Biochemist: The target is acyl carrier protein from Paenibacillus: MNLQEFTKAFEEIVMVEEGTVQLTTELSSLDDWDSLSRASLLSVFEESFQLKVEESIVRNAATFQDIIDIVKDKLES

The starting binder is this nanobody: QVQLQESGGGLVQPGGSLRLSCAASGRISSNYNMSWFRQAPGKEREFVAVALGRRGFTFYADSVQGRFTVSRDDAKNTVYLQMNSLKPEDTAVYYCAIRFRVGGRRGVEYWGQGTQVTVSS

Predicted starting complex, target first:
Amino acid sequence: MNLQEFTKAFEEIVMVEEGTVQLTTELSSLDDWDSLSRASLLSVFEESFQLKVEESIVRNAATFQDIIDIVKDKLES
Amino acid sequence: QVQLQESGGGLVQPGGSLRLSCAASGRISSNYNMSWFRQAPGKEREFVAVALGRRGFTFYADSVQGRFTVSRDDAKNTVYLQMNSLKPEDTAVYYCAIRFRVGGRRGVEYWGQGTQVTVSS
């Protein structure tokens, strides 16, 4: 999964249009950034990147950049 | 208005299989997320699986990965959960939920009433 595919999956999780989420996007500004969305995101990390990530780590993320930093070394080019 | 109807639950032996269905009545967006959750007696509801959007991204909780498969039939507005190699710890009420946007910024969320799955000898 490359950066574009991951960003699109994240946008579908939080129910926004393609192109809405930028690295600087504050997660608290996303109306649908909640426990359901975080559960879906953790499943992406585990299935696509073989990463087990604590829910608290994603809950405490402030921006989309913080999410990307978790998986940056696993993203395909 | 949208209503969700789960079906396919029941009693099954350990190692057995069940297929749950979640059918949406009413008109929904073609771009929707459909999730399965479960709740065992005395426990909090937990995530099981999700089918995201029209591209068919699917993701699973660690406890069910490799045993459960979620799929969509958009023509019938129906999502399935195929459950194989069932274990007693899979015993729960299984709920489906659908999320999609109808204008505005927030997604609209609907839940079914649930279907009981019991895995016991």

All structures and binding effects we discuss are predictions, not measurements.

In the binder's CDR2, numbering sequentially along each chain, F57 rests against target A9. Does F57I do anything to binding at all?

Structural biologist: Yes, it weakens predicted binding. The binder can't be placed reliably, so the cause is unclear. The starting sequence remains our template.

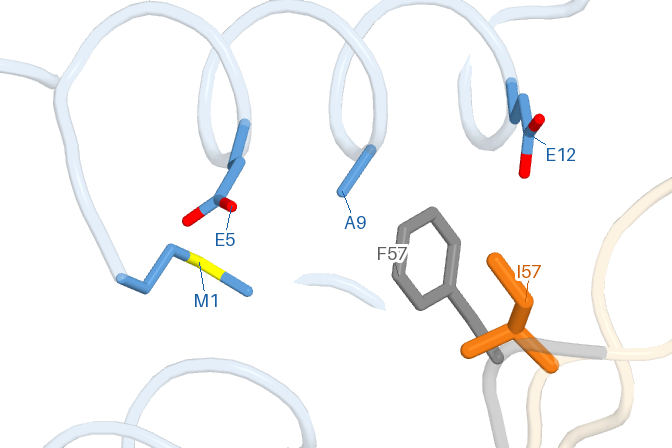
F57I, with the old side chain gray, the new one orange, and target M1, E5, A9 and E12 blue. Dashes in these pictures mark polar contacts in a single prediction; the discussion ignores those that don't recur across predictions.

Biochemist: Binder G53 in CDR2 grazes target E12, while R105 in CDR3 has no lasting contact. What does G53N/R105A do to the interaction?

Structural biologist: It loosens the modelled interaction, leaving no dependable pose. Perhaps CDR2 needs glycine's flexibility, but either edit could be responsible. Neither is kept.

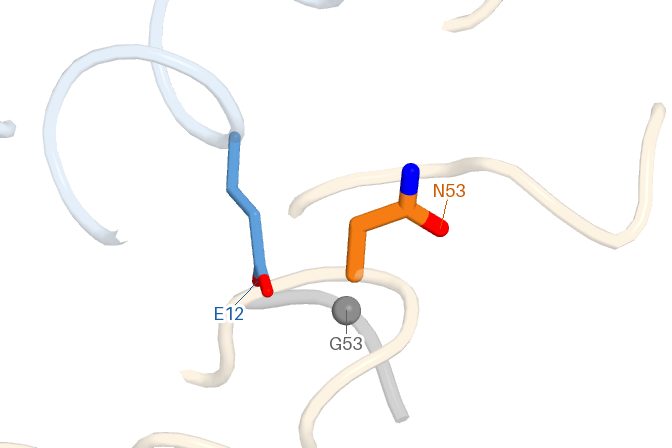
G53N, shown with target E12.

Biochemist: N31 in CDR1 has no regular partner, while R99 in CDR3 touches target M15 and L36 and forms a salt bridge with D34. Does N31H/R99I improve binding?

Structural biologist: No, predicted binding is worse, so the template stays. The new contacts are uncertain. Isoleucine cannot pair with target D34, a plausible cause, though N31H may contribute.

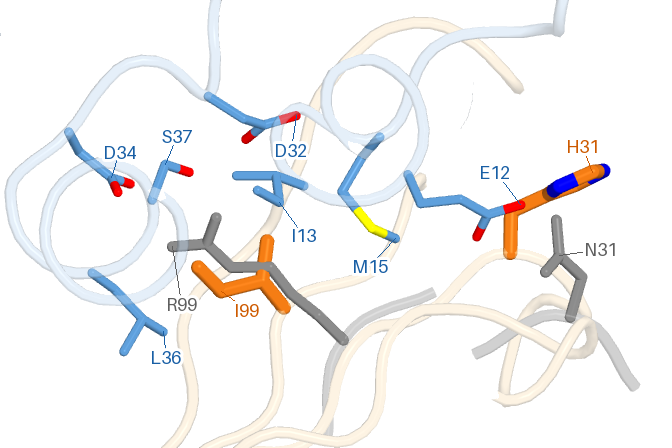
N31H/R99I, with target E12, I13, M15, D32, D34, L36 and S37.

Biochemist: In CDR3, R101 lies against target M15, hydrogen-bonds to the V14 and M15 backbone, and pairs with D32. Binder G107 bonds to that aspartate through its backbone. Does R101K/G107S cost us anything?

Structural biologist: No, it gains predicted binding and becomes the template. Lysine gives up the backbone bonds but keeps target M15 and the D32 salt bridge, while serine hydrogen-bonds to D32. Together they may fit around this acidic residue better, though neither edit can be credited alone.

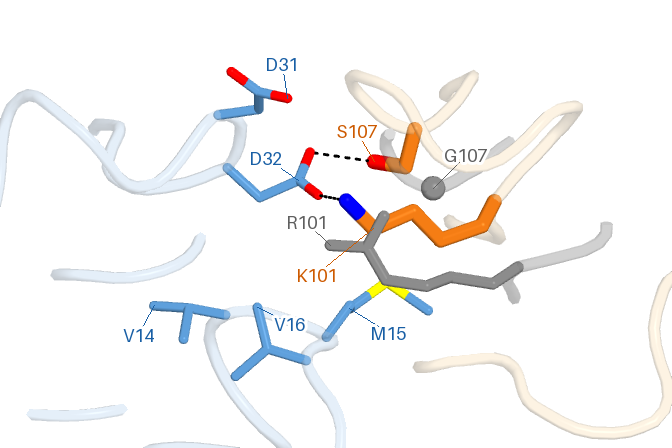
R101K/G107S, with target V14, M15, V16, D31 and D32.

Biochemist: In CDR2, F57 now touches target A9 and E12, and F59 lies across target S43, V44 and E47. Does F57P/F59K affect binding?

Structural biologist: Yes, it greatly weakens predicted binding and is dropped. No clear pose emerges. Proline could distort the binder's backbone, and lysine lacks the flat ring that covered the target helix.

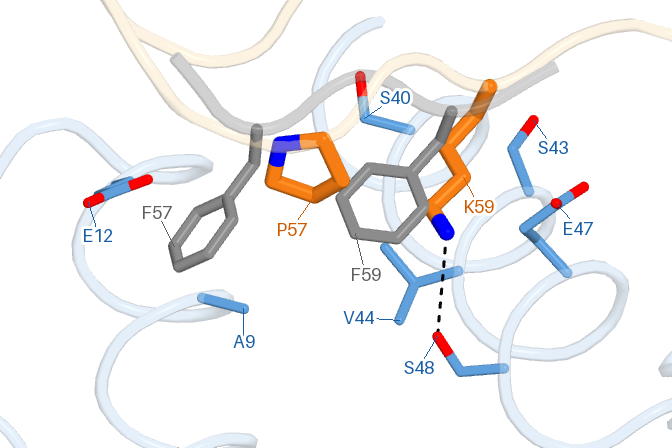
F57P/F59K, with target A9, E12, S40, S43, V44, E47 and S48.

Biochemist: With binder F59 on that helix and S107 bonded to target D32, tell me what F59L/S107N does to the interaction.

Structural biologist: It loosens it sharply in the prediction, with no trustworthy placement, so we keep the template. Leucine may cover too little of the helix, or asparagine may fit poorly beside target D32.

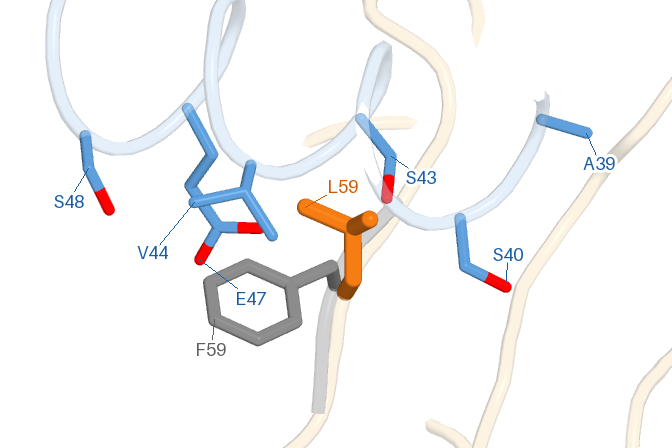
F59L laid onto the earlier design's pose, with target A39, S40, S43, V44, E47 and S48.

Biochemist: L52 in CDR2 sits against target E12 and I13, and binder F59 still covers target S43, V44 and E47. Does L52R/F59Q improve binding?

Structural biologist: No, computed binding is far worse, and both edits are discarded. The geometry is unresolved, but two hydrophobic side chains become polar ones, which are probably costlier to bury.

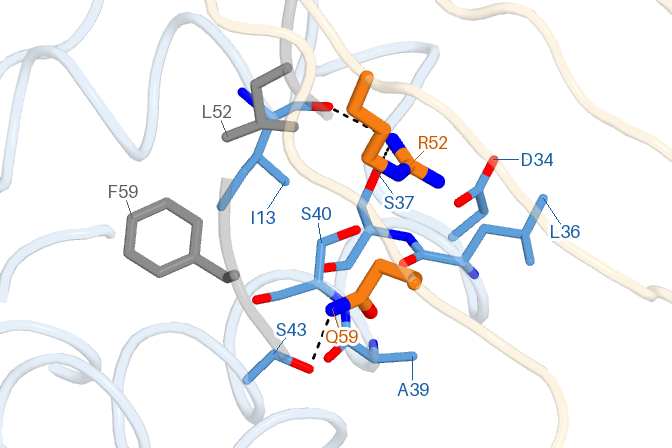
L52R/F59Q, with target I13, D34, L36, S37, A39, S40 and S43.

Biochemist: M34 in CDR1 has no persistent contact with the target. Does M34V cost us any binding?

Structural biologist: No, we gain predicted binding, and this design becomes the template. Valine makes no lasting contact either, but binder K101 picks up a hydrogen bond to the backbone of target M15. Position 34 usually faces a nanobody's core, so a smaller, branched residue might shift the loops indirectly.

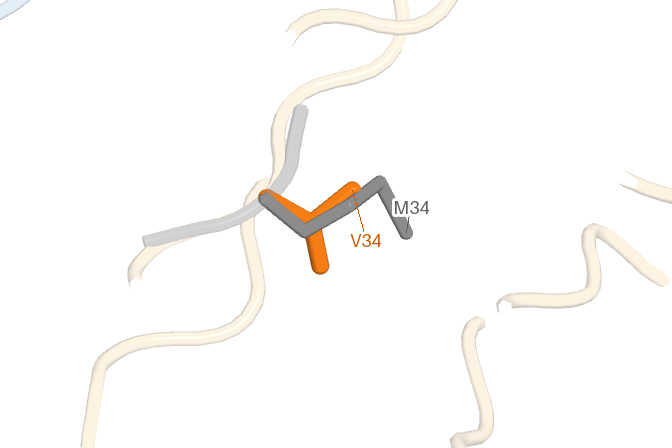
M34V, with no target residue close enough to draw.

Biochemist: R55 in CDR2 now leans on target E12 and forms salt bridges with E12 and E18, while binder F57 touches target A9 and E12. Does R55Q/F57V do anything to binding?

Structural biologist: Yes, it strengthens predicted binding, and both edits enter the template. Yet glutamine only brushes target K8, and valine has no consistent partner. The contacts don't explain this gain.

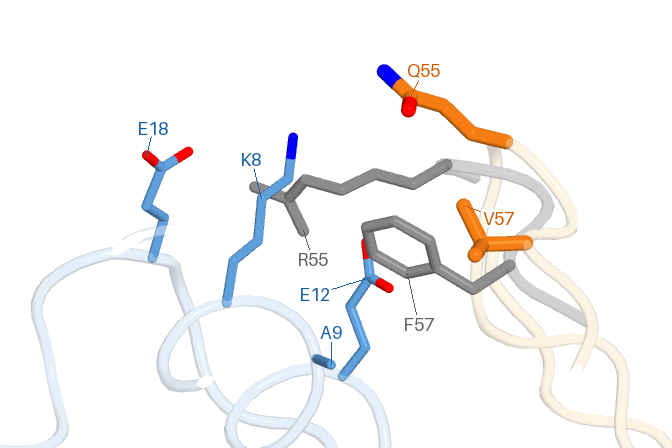
R55Q/F57V, with target K8, A9, E12 and E18.

Biochemist: In CDR3, F100 skims target M15, while K101 rests on it and pairs with target D32. What does F100I/K101R do to the interaction?

Structural biologist: It loosens the modelled interaction considerably, so the template stands. Isoleucine still skims target M15. Arginine touches M15 and V16 and bonds to the V16 backbone, but loses D32, which now pairs with binder R99. Binder R105 and S107 gain contact with target V16 and M15 respectively, while binder L52 loses target E12. CDR3 may be settling less favorably despite its added contacts, through either edit or both.

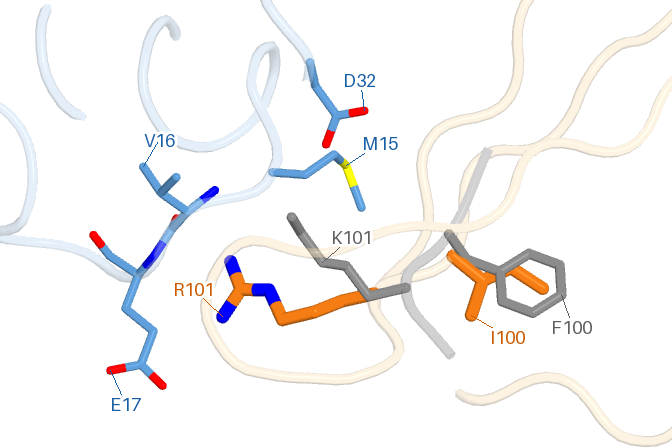
F100I/K101R, with target M15, V16, E17 and D32.

Biochemist: Binder Q55 only just reaches target K8. Does Q55R improve binding?

Structural biologist: Yes, predicted binding improves, and we carry it forward. Arginine lies against target K8 and restores the E12 salt bridge, which presumably outweighs the nearby like charge. This design differs from the earlier M34V template only by F57V, so valine itself is favored there. Why isoleucine fares worse in the starting sequence remains unexplained.

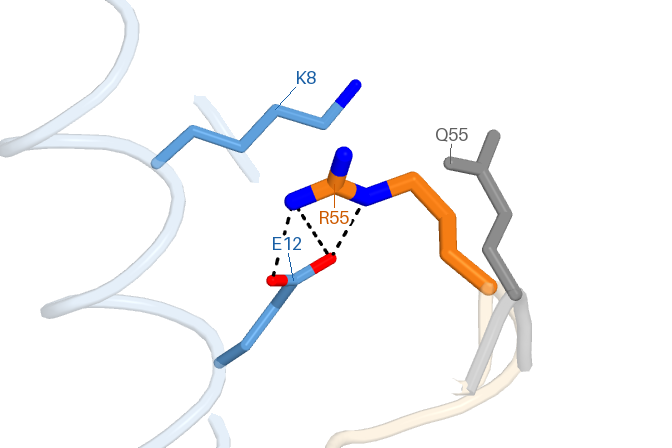
Q55R, with target K8 and E12.

Biochemist: Given those contacts of binder R55 with target K8 and E12, does R55Y cost us anything?

Structural biologist: Yes, much of the predicted binding is lost, so arginine stays. Tyrosine finds no stable contact, and binder N33 loses its hydrogen bond to the backbone of target I13. A flexible, positive side chain seems to suit target E12 better than either neutral alternative.

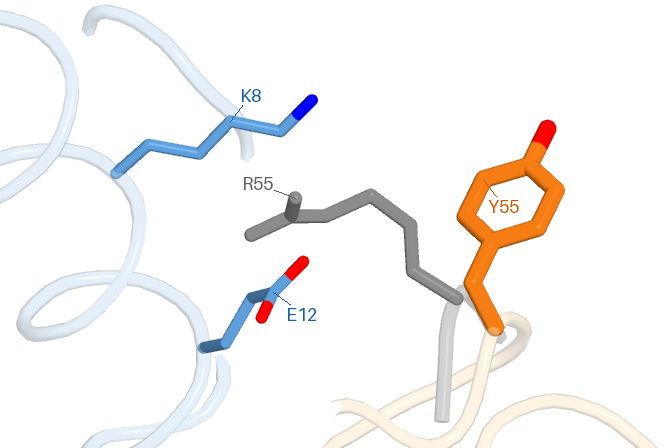
R55Y, with target K8 and E12.

Biochemist: T58 in CDR2 has only glancing contact with target E47. Does T58N change binding at all?

Structural biologist: Yes, computed binding is much weaker, and the edit is dropped. Asparagine still grazes target E47, but binder N33 loses its bond to target I13, and binder R55 loses its K8 contact and E12 salt bridge. Threonine's branched shape may support the strand that positions CDR2.

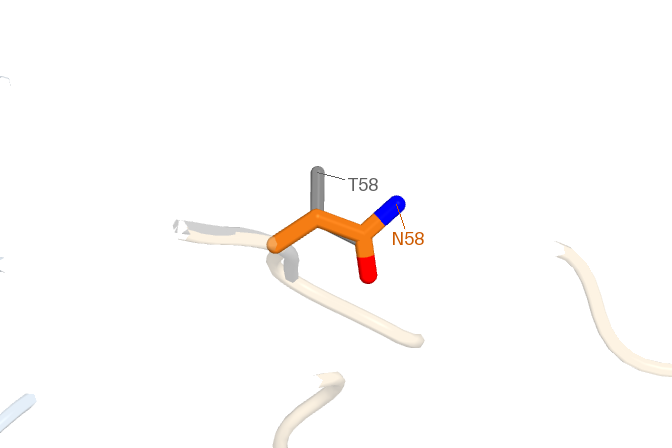
T58N, with no target residue near enough to show.

Biochemist: Binder S107 hydrogen-bonds to target D32. Tell me what S107P does to the interaction.

Structural biologist: It loosens the predicted interaction severely, with no convincing pose, so serine stays. Proline has neither a hydroxyl nor a backbone NH to offer target D32, and may bend CDR3. Fit probably matters too, since asparagine can donate a bond, yet F59L/S107N also fares badly.

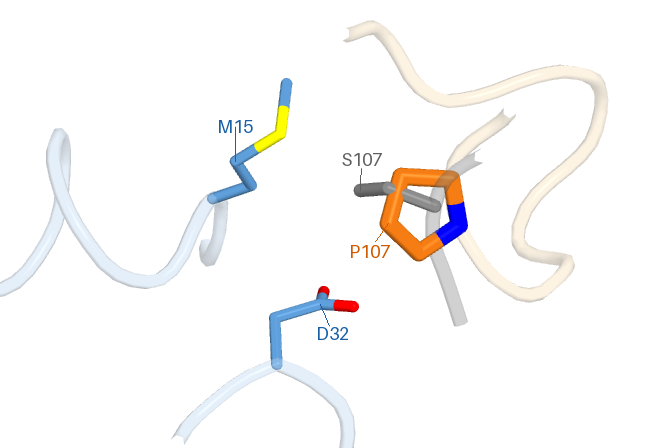
S107P, with target M15 and D32.

Biochemist: Back at binder T58, on the fringe of target E47, does T58E improve binding?

Structural biologist: No, it worsens predicted binding, and the template is unchanged. Glutamate keeps the marginal contact, but D62 in the binder's framework loses its salt bridge with target K52. Both replacements for threonine disturb contacts elsewhere, which suggests a structural role.

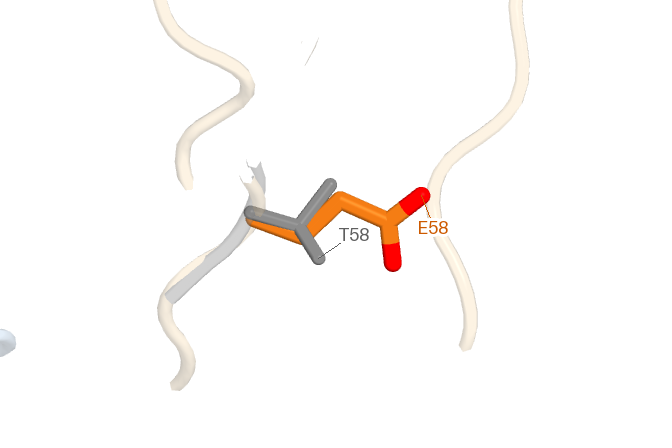
T58E, with no target residue within drawing range.

Biochemist: Binder R99 touches target M15 and L36, pairs with D34 and now hydrogen-bonds to S37. Does R99G cost us any binding?

Structural biologist: Yes, the predicted loss is large, so arginine is retained. No reliable pose is available, but glycine has no side chain to supply those contacts. Along with N31H/R99I, this suggests the site needs both reach and positive charge.

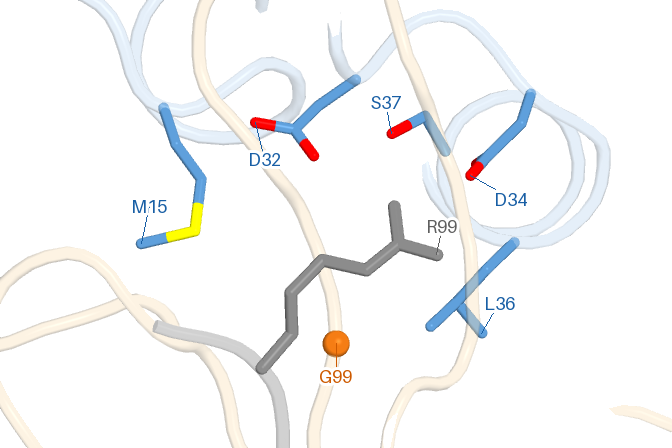
R99G laid onto the earlier design's pose, with target M15, D32, D34, L36 and S37.

Biochemist: Which design comes out best overall?

Structural biologist: The one carrying M34V/F57V/R101K/G107S, which has a confidently modelled interface and is predicted to bind far better than the start: QVQLQESGGGLVQPGGSLRLSCAASGRISSNYNVSWFRQAPGKEREFVAVALGRRGVTFYADSVQGRFTVSRDDAKNTVYLQMNSLKPEDTAVYYCAIRFKVGGRRSVEYWGQGTQVTVSS

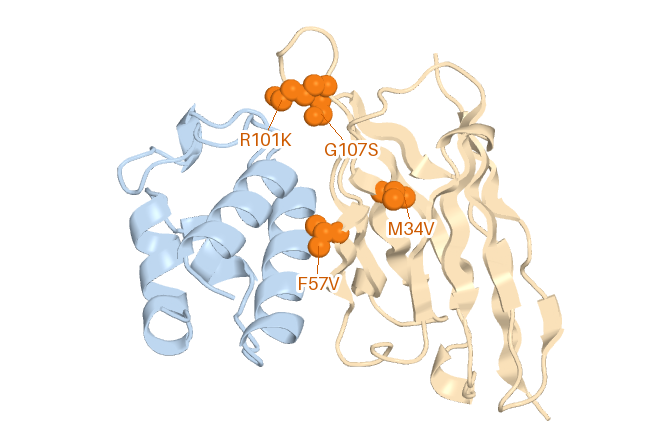
The whole final complex, with the target pale blue, the binder pale orange, and side chains that differ from the start as orange spheres.

Biochemist: So what does this target want from a binder?

Structural biologist: The predictions favor positive charges and hydrogen-bond donors at its acidic residues: binder R99 at target D34, binder K101 and S107 at target D32, and binder R55 at target E12. Binder N33 also bonds to the target backbone, and binder D62 pairs with target K52, though neither is varied here.

Along the helices, they favor hydrophobic cover, with binder L52 on target I13 and binder F59 across target S43, V44 and E47, although the evidence for both comes from paired edits. Framework F37 and F47, also unvaried, extend that cover over target L36 to S43.

Away from the main contacts, they favor valine at binder positions 34 and 57 and threonine at 58. They argue against shortening R99, neutralizing R55, putting proline at 107, or making the hydrophobic pair at 52 and 59 polar.